# Substitutions in a minibinder against a DUF6314 domain-containing protein

The target is a DUF6314 domain-containing protein from an Armatimonadota bacterium.

Target sequence: MKITEPDALWNALERVRALSFVAESDTRTGWCGAGAGLVAVSGTADTLVFAETGTWRTVAGAELGFRNTYRWTRLAHSLRLDHLRFGESEPVYLFDLAAHGNGVWESVTAHQCRDDEYAARLHHENGIIHLLWTVSGANKSERIAYVYS

Starting binder sequence: SYFFGLLFYLYPLGDSIGNLNDENLEIFIALVEDQIEFYEEEGFKEDAKAMSEVLKKAREEKRRRQ

Co-folded model of the target and the binder:
Amino acid sequence: MKITEPDALWNALERVRALSFVAESDTRTGWCGAGAGLVAVSGTADTLVFAETGTWRTVAGAELGFRNTYRWTRLAHSLRLDHLRFGESEPVYLFDLAAHGNGVWESVTAHQCRDDEYAARLHHENGIIHLLWTVSGANKSERIAYVYS
Amino acid sequence: SYFFGLLFYLYPLGDSIGNLNDENLEIFIALVEDQIEFYEEEGFKEDAKAMSEVLKKAREEKRRRQ
């Protein structure tokens, strides 16, 4: 029996345990480097909280620790993504992701922060999730390519 | 970078800073200074505090080399 693309993605999100990423920038002022870490997933049938921790190494060779907390909410026809940097009582809504077929999901609207736009494109295939974050501003184009596994 | 300011909470891992050569240490300090300015402008006080500890360690290393 074939499961739906939303069901397949949601099952994959529930099973995420690890994160790796590469960060790139078209400007000399951007952070570039690579990182890896662990993801602790908790939640209910319709929400998942991703508590992400790990290390990130800049191209210059410095290592920093990182942590993030995201909340995924399953909606009727989309997935909602919030950042919980201020705790669950003060979510920062980012955008909704809508399916475009073939395991591809895209942000419906860009998230605005100052003069910058944040968007995402997700590709899910066989339980592996590639999530490309992009930031576009007047004089910058920055990307973080996630792999959830 | 501002997607790091929006998406990531960063904190110091002190030993790695000492491995940067002089040029890369200067580049790193400038990046950290710019990131702190972003956090302060956006009101991300905890992020600014954590990154200020990174800056302090980087500046201490620069002083040690002089």

All structures and binding outcomes here are computed by a model, and none is measured.

## Step 1: L to R at positions 7 and 10

What happens when both leucines become arginine?

Prediction: Modelled affinity falls, and the parent sequence stays. Binder L7 lies against target Y70 and W133, and binder L10 against target L64 and F66. The variant cannot be placed reliably. These largely nonpolar surfaces probably suit charge poorly, though either substitution could be responsible.

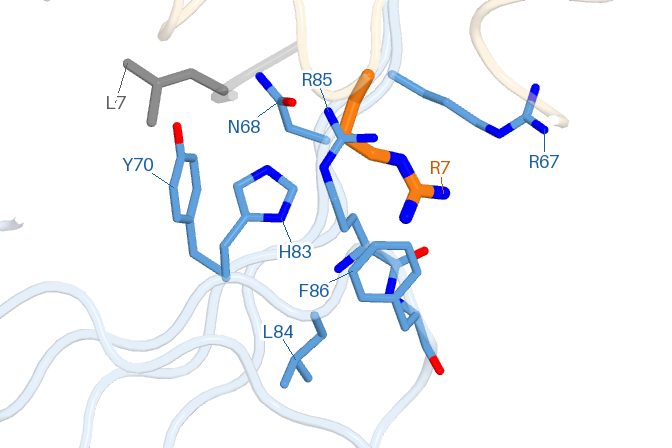
L to R at position 7, overlaid on the parent pose near target Y70 and H83, with the old side chain gray, the new orange and target residues blue. The close-ups each come from a single predicted structure, whose polar contacts are dashed; the text goes by what most predictions agree on, which may be fewer bonds.

## Step 2: G to L at position 5, Y to A at 9, L to K at 20

How do these substitutions fare together?

Prediction: Computed binding is much weaker, so the set is dropped. In the parent, binder G5 hydrogen-bonds to target R85, binder Y9 pairs with target R67 through their backbones, and binder L20 touches target G61 and A62. With no dependable pose for the variant, the cause is unresolved.

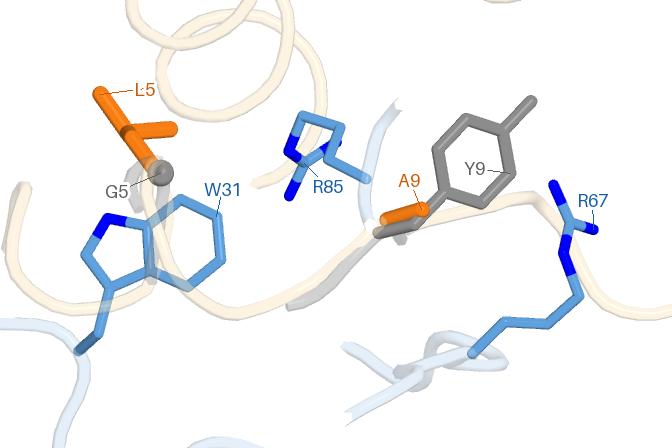
Y to A at position 9 and G to L at position 5, with target W31, R67 and R85.

## Step 3: L to A at position 31, M to F at 51

What comes of shrinking one side chain and making another aromatic?

Prediction: Modelled affinity is about the same, and the parent sequence stays. Binder A31 loses target T29 but gains a backbone hydrogen bond to target W31, which binder F51 also reaches. Losses elsewhere, including binder F8 against target I144, may offset the gains.

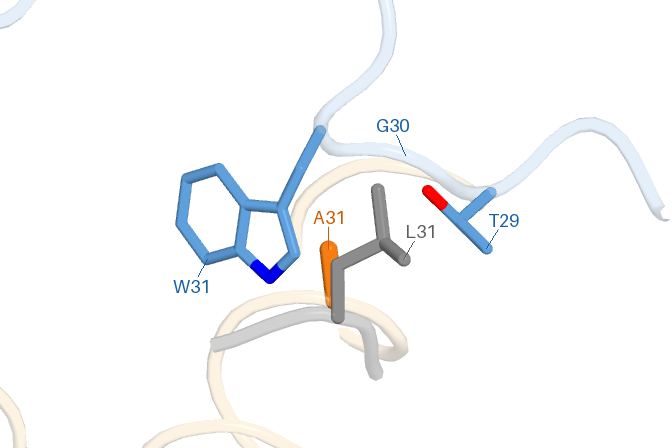
L to A at position 31, with target T29, G30 and W31.

## Step 4: P to V at position 12

Does replacing this loop proline matter?

Prediction: The modelled interaction is essentially unchanged, and proline is retained. Either residue only grazes target L64, suggesting that the position contributes little.

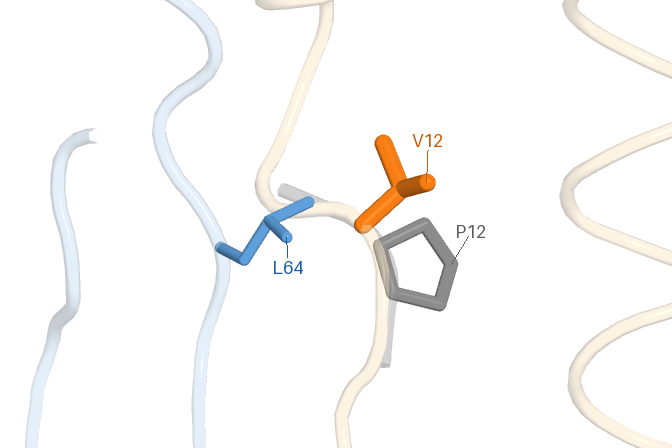
P to V at position 12, beside target L64.

## Step 5: L to A at position 31

What does this alanine do alone?

Prediction: Expected affinity stays about level, and the substitution is not kept. Binder A31 again trades contact with target T29 for a backbone hydrogen bond to target W31. Leucine's bulk appears dispensable here.

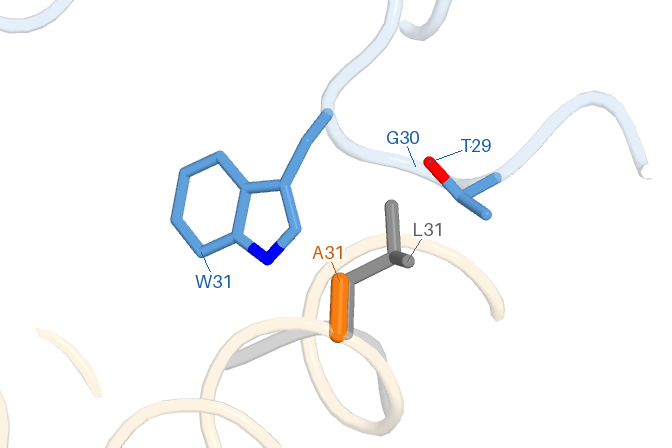
L to A at position 31, beside target T29, G30 and W31.

## Step 6: N to I at position 19, L to K at 20, L to S at 31

What follows from changing the loop and second helix together?

Prediction: The modelled interface improves greatly, and this becomes the parent sequence. Binder I19 covers target A60, G61 and A62, whereas asparagine has no lasting contact, and binder K20 gives up leucine's hold on that patch. Binder S31 hydrogen-bonds to the backbone of target T29, and binder D34 also bonds to that threonine.

Nonpolar packing on the small target residues and polar pairing at the target loop may both help, but no substitution can be credited alone.

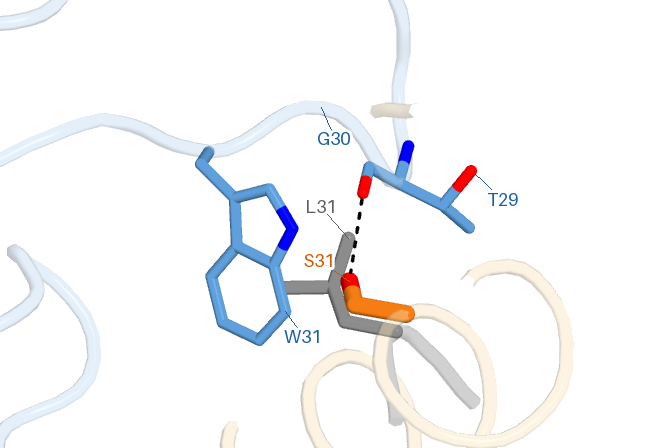
L to S at position 31, with target T29, G30 and W31.

## Step 7: G to L at position 5

How does the first helix respond to an added side chain?

Prediction: Computed affinity rises, and L5 joins the parent sequence. In place of glycine's backbone hydrogen bond to target R85, leucine nestles against target W31 and W56, plausibly burying their aromatic surfaces. The same substitution appears in step 2, so that loss probably reflects its companions or the earlier parent.

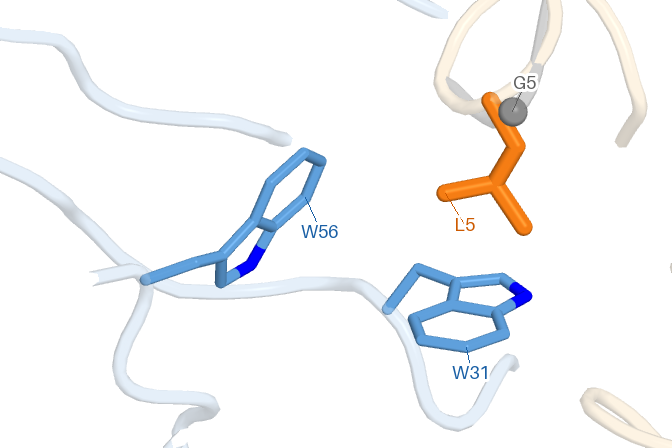
G to L at position 5, with target W31 and W56.

## Step 8: F to P at position 8

What does proline do just before the binder's strand?

Prediction: Modelled binding is weaker, so F8 stays. Its ring sits among target F21, W56, F66, I144 and Y146, whereas proline meets target F66, R67 and N68. Proline probably leaves the hydrophobic pocket underfilled, and it also constrains the backbone.

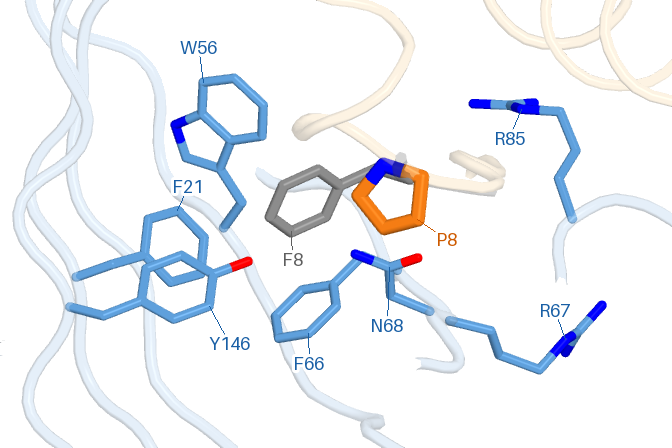
F to P at position 8, with target F21, W56, F66, N68 and Y146.

## Step 9: S to Y at position 1, L to Q at 13, G to E at 18

How do these loop substitutions affect the complex?

Prediction: The modelled interface deteriorates sharply, and none is kept. The binder adopts another pose: its residue 13 leaves target T55 and E63 to G65 for target F21 and W56, while binder E18 pairs with the backbone of target G65. Binder Y1 finds no stable partner. The rearrangement obscures each substitution's role.

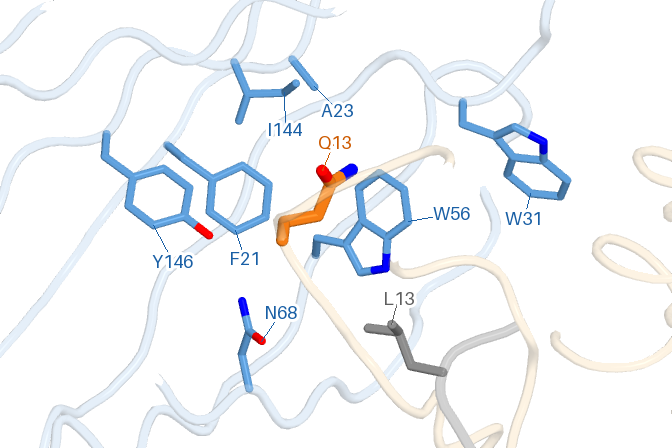
L to Q at position 13, with the parent overlaid on the new pose near target F21 and W56.

## Step 10: G to K at position 18, E to W at 42

What do lysine and tryptophan change here?

Prediction: The modelled interaction gets stronger, and both enter the parent sequence. Binder W42 replaces a salt bridge to target R114 with packing against target C113 and R114; an aromatic face can suit arginine well. Binder K18, like glycine, merely brushes target G61. Elsewhere, binder Y2 gains contact with target A23 and E24, including a hydrogen bond to the latter's backbone. The benefit could be partly indirect, and neither substitution is isolated.

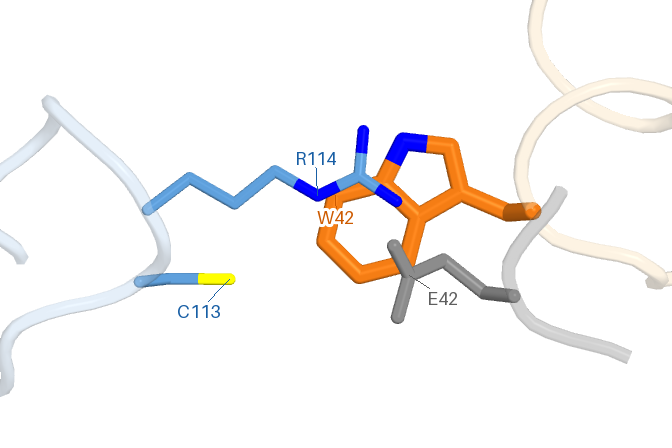
E to W at position 42, with target C113 and R114.

## Step 11: Y to R at position 9, L to M at 13, N to R at 24

How are two arginines and a methionine received?

Prediction: Expected affinity falls steeply, and the parent sequence stands. Binder R9 keeps its backbone pairing with target R67 but approaches target R85, where like charges may repel. Binder M13 and R24 retain their predecessors' partners, while binder Y2 loses target A23 and E24. Any of the substitutions could contribute.

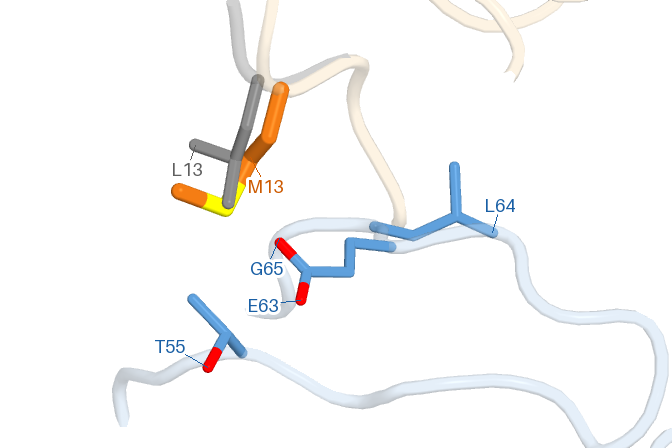
L to M at position 13, with target T55, E63, L64 and G65.

## Step 12: I to K at position 19

What if this loop residue carries a charge?

Prediction: Computed binding is far weaker, so I19 stays. The variant has no reliable pose. Isoleucine rests on target A60, G61 and A62, which offer no opposite charge, so lysine is probably a poor match.

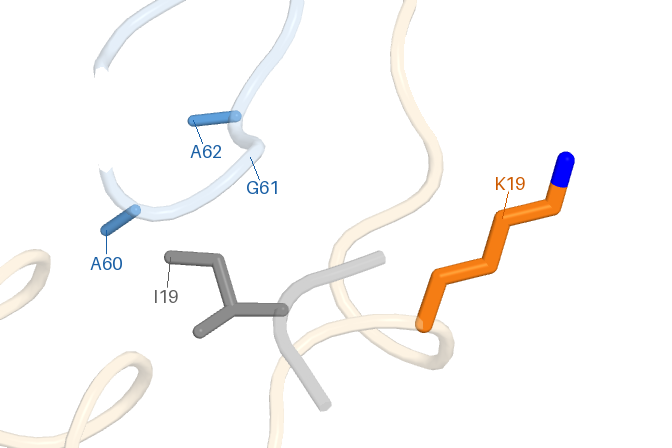
I to K at position 19, overlaid on the parent pose beside target A60, G61 and A62.

## Step 13: L to F at position 13

How does an aromatic ring compare with leucine?

Prediction: The modelled interaction gets much weaker, and L13 is retained. Phenylalanine keeps target L64, loses G65 and reaches T55 and E63, while binder Y2 loses target A23 and E24. The local contacts do not explain so large a drop; the ring may alter how the binder sits.

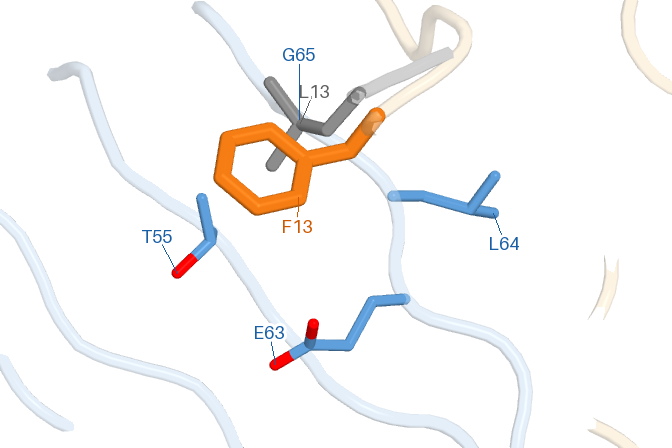
L to F at position 13, with target T55, E63, L64 and G65.

## Step 14: F to N at position 3, L to K at 7, P to V at 12

What results from a more polar first helix, plus a loop valine?

Prediction: The modelled interface deteriorates greatly, and the set is discarded. The pose shifts. Binder F3 lies against target C113, D116, Y118 and V135, whereas asparagine only skims the last two. Binder K7 loses target H83 and hydrogen-bonds through its backbone to target N68. Since valine alone is neutral in step 4, lost hydrophobic packing in the helix is the likelier cause.

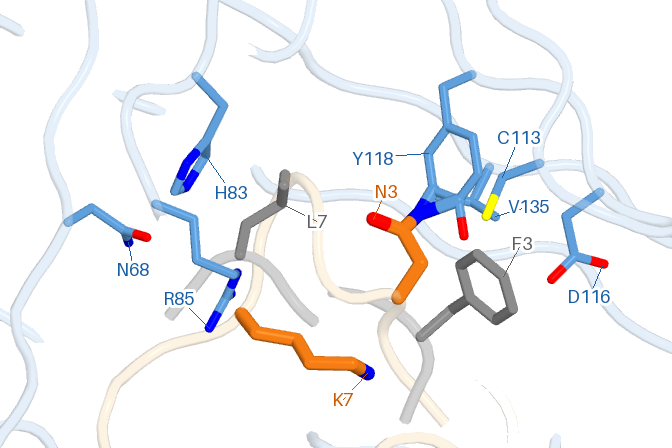
F to N at position 3 and L to K at position 7, with target N68, H83, Y118 and V135.

## Step 15: K to Y at position 18

What does tyrosine do at the interface's edge?

Prediction: Modelled affinity falls sharply, so K18 stays. Lysine scarcely reaches target G61, and the variant cannot be positioned with confidence. The contacts leave this result unexplained.

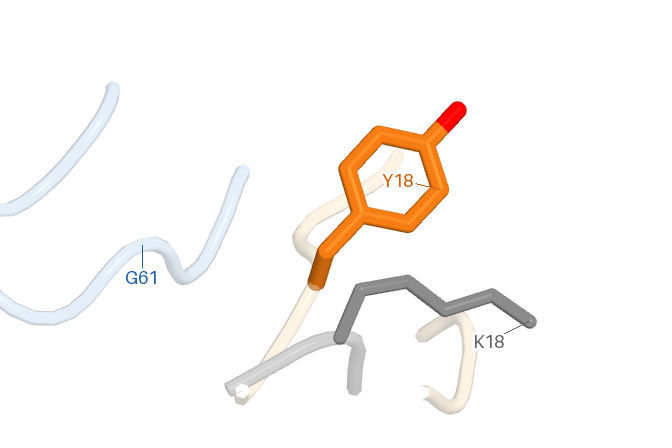
K to Y at position 18, overlaid on the parent pose near target G61.

## Step 16: F to N at position 8, L to K at 10

How do polar residues fare around the binder's strand?

Prediction: Expected binding is much weaker, and neither is kept. Binder N8 touches target R67 instead of the aromatic pocket. Binder K10 remains beside target W31, W56 and L64 but loses F66. A vacated pocket and a charge among nonpolar groups may both be costly, consistent with steps 8 and 1.

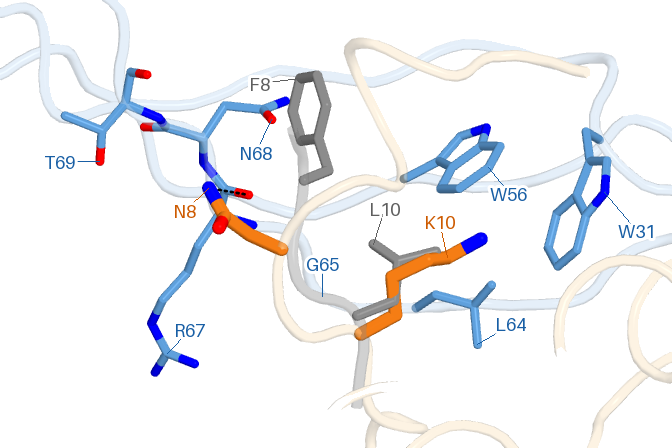
F to N at position 8 and L to K at position 10, with the parent overlaid on the new pose near target W31, W56, L64 and R67.

## Step 17: Y to I at position 2, F to R at 3, S to M at 31

What happens when two aromatics and a serine are replaced?

Prediction: The modelled interaction gets far weaker, and the parent sequence remains. Binder Y2 spans a broad patch and hydrogen-bonds to the backbones of target E24 and R143; isoleucine just grazes target W31. Binder R3 forms a salt bridge with target D116 but lies near the positive K140. Binder M31 reaches target T58 but lacks serine's hydrogen bond to target G30. The losses apparently outweigh the gains, in unknown shares.

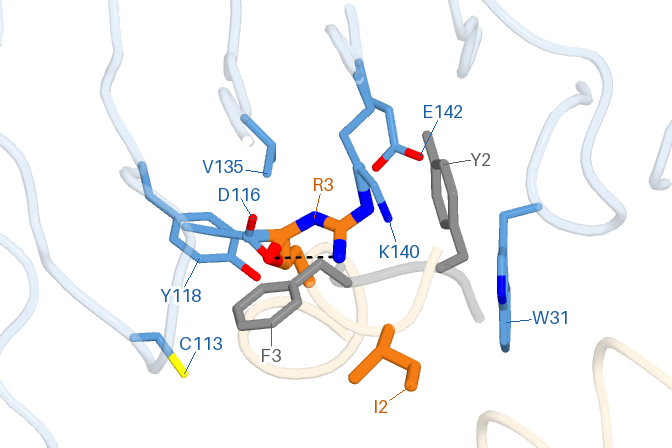
F to R at position 3 and Y to I at position 2, with target W31, D116, Y118 and K140.

## Step 18: N to L at position 24

What does a nonpolar residue of similar size do here?

Prediction: Computed affinity falls greatly, so N24 stays. Both residues touch target A60, offering no local explanation. Binder Y2 again loses target A23 and E24, which suggests an effect on the wider fit.

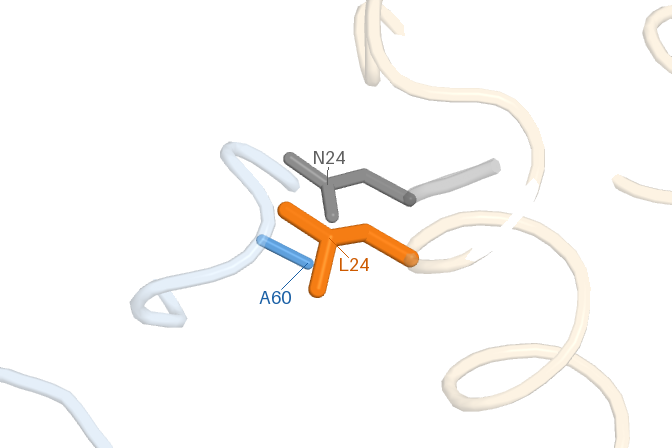
N to L at position 24, beside target A60.

## The resulting design

The best design is the parent sequence from step 10: SYFFLLLFYLYPLGDSIKIKNDENLEIFIASVEDQIEFYEEWGFKEDAKAMSEVLKKAREEKRRRQ

It carries L5, K18, I19, K20, S31 and W42. Its predicted binding is far stronger than the starting binder's, and its interface is modelled with confidence.

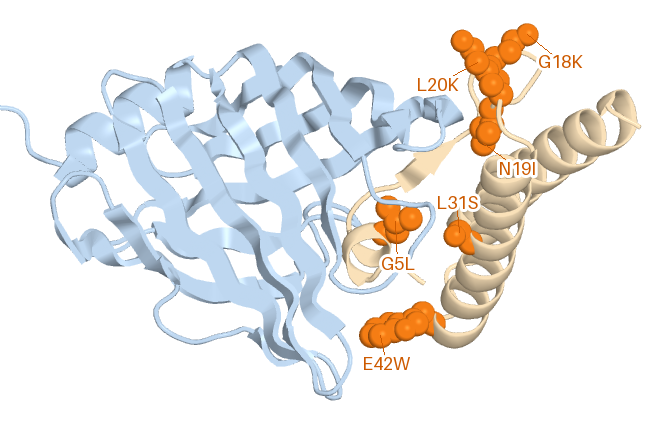
The final complex, with the target pale blue, the binder pale orange and side chains that differ from the start as orange spheres.

## What the predictions favor

The predictions favor an aromatic and aliphatic core near the binder's N terminus. Binder Y2 combines broad packing with hydrogen bonds, F3 and F4 cover target Y118 and V135, and binder F8 fills the pocket around target F21, F66 and Y146. Binder L5 and L10 meet target W31 and W56, while binder L7 lies against target H83. Binder Y9 and Y11 pair with the backbones of target R67 and G65.

Around this core, the favored design has L13 on target L64, nonpolar I19 on target A60 to A62, small polar S31 by target G30, and aromatic W42 against target R114. The last three arrive in combinations, so their individual benefits are less certain than that of L5.

The predictions argue against polar or charged replacements at binder positions 3, 7, 8 and 10, though that evidence also comes from combinations. Single substitutions disfavor proline at 8, phenylalanine at 13, tyrosine at 18, lysine at 19 and leucine at 24. Added hydrophobic bulk is favored where it meets a matching surface, such as the target's paired tryptophans, and can be costly at the rim.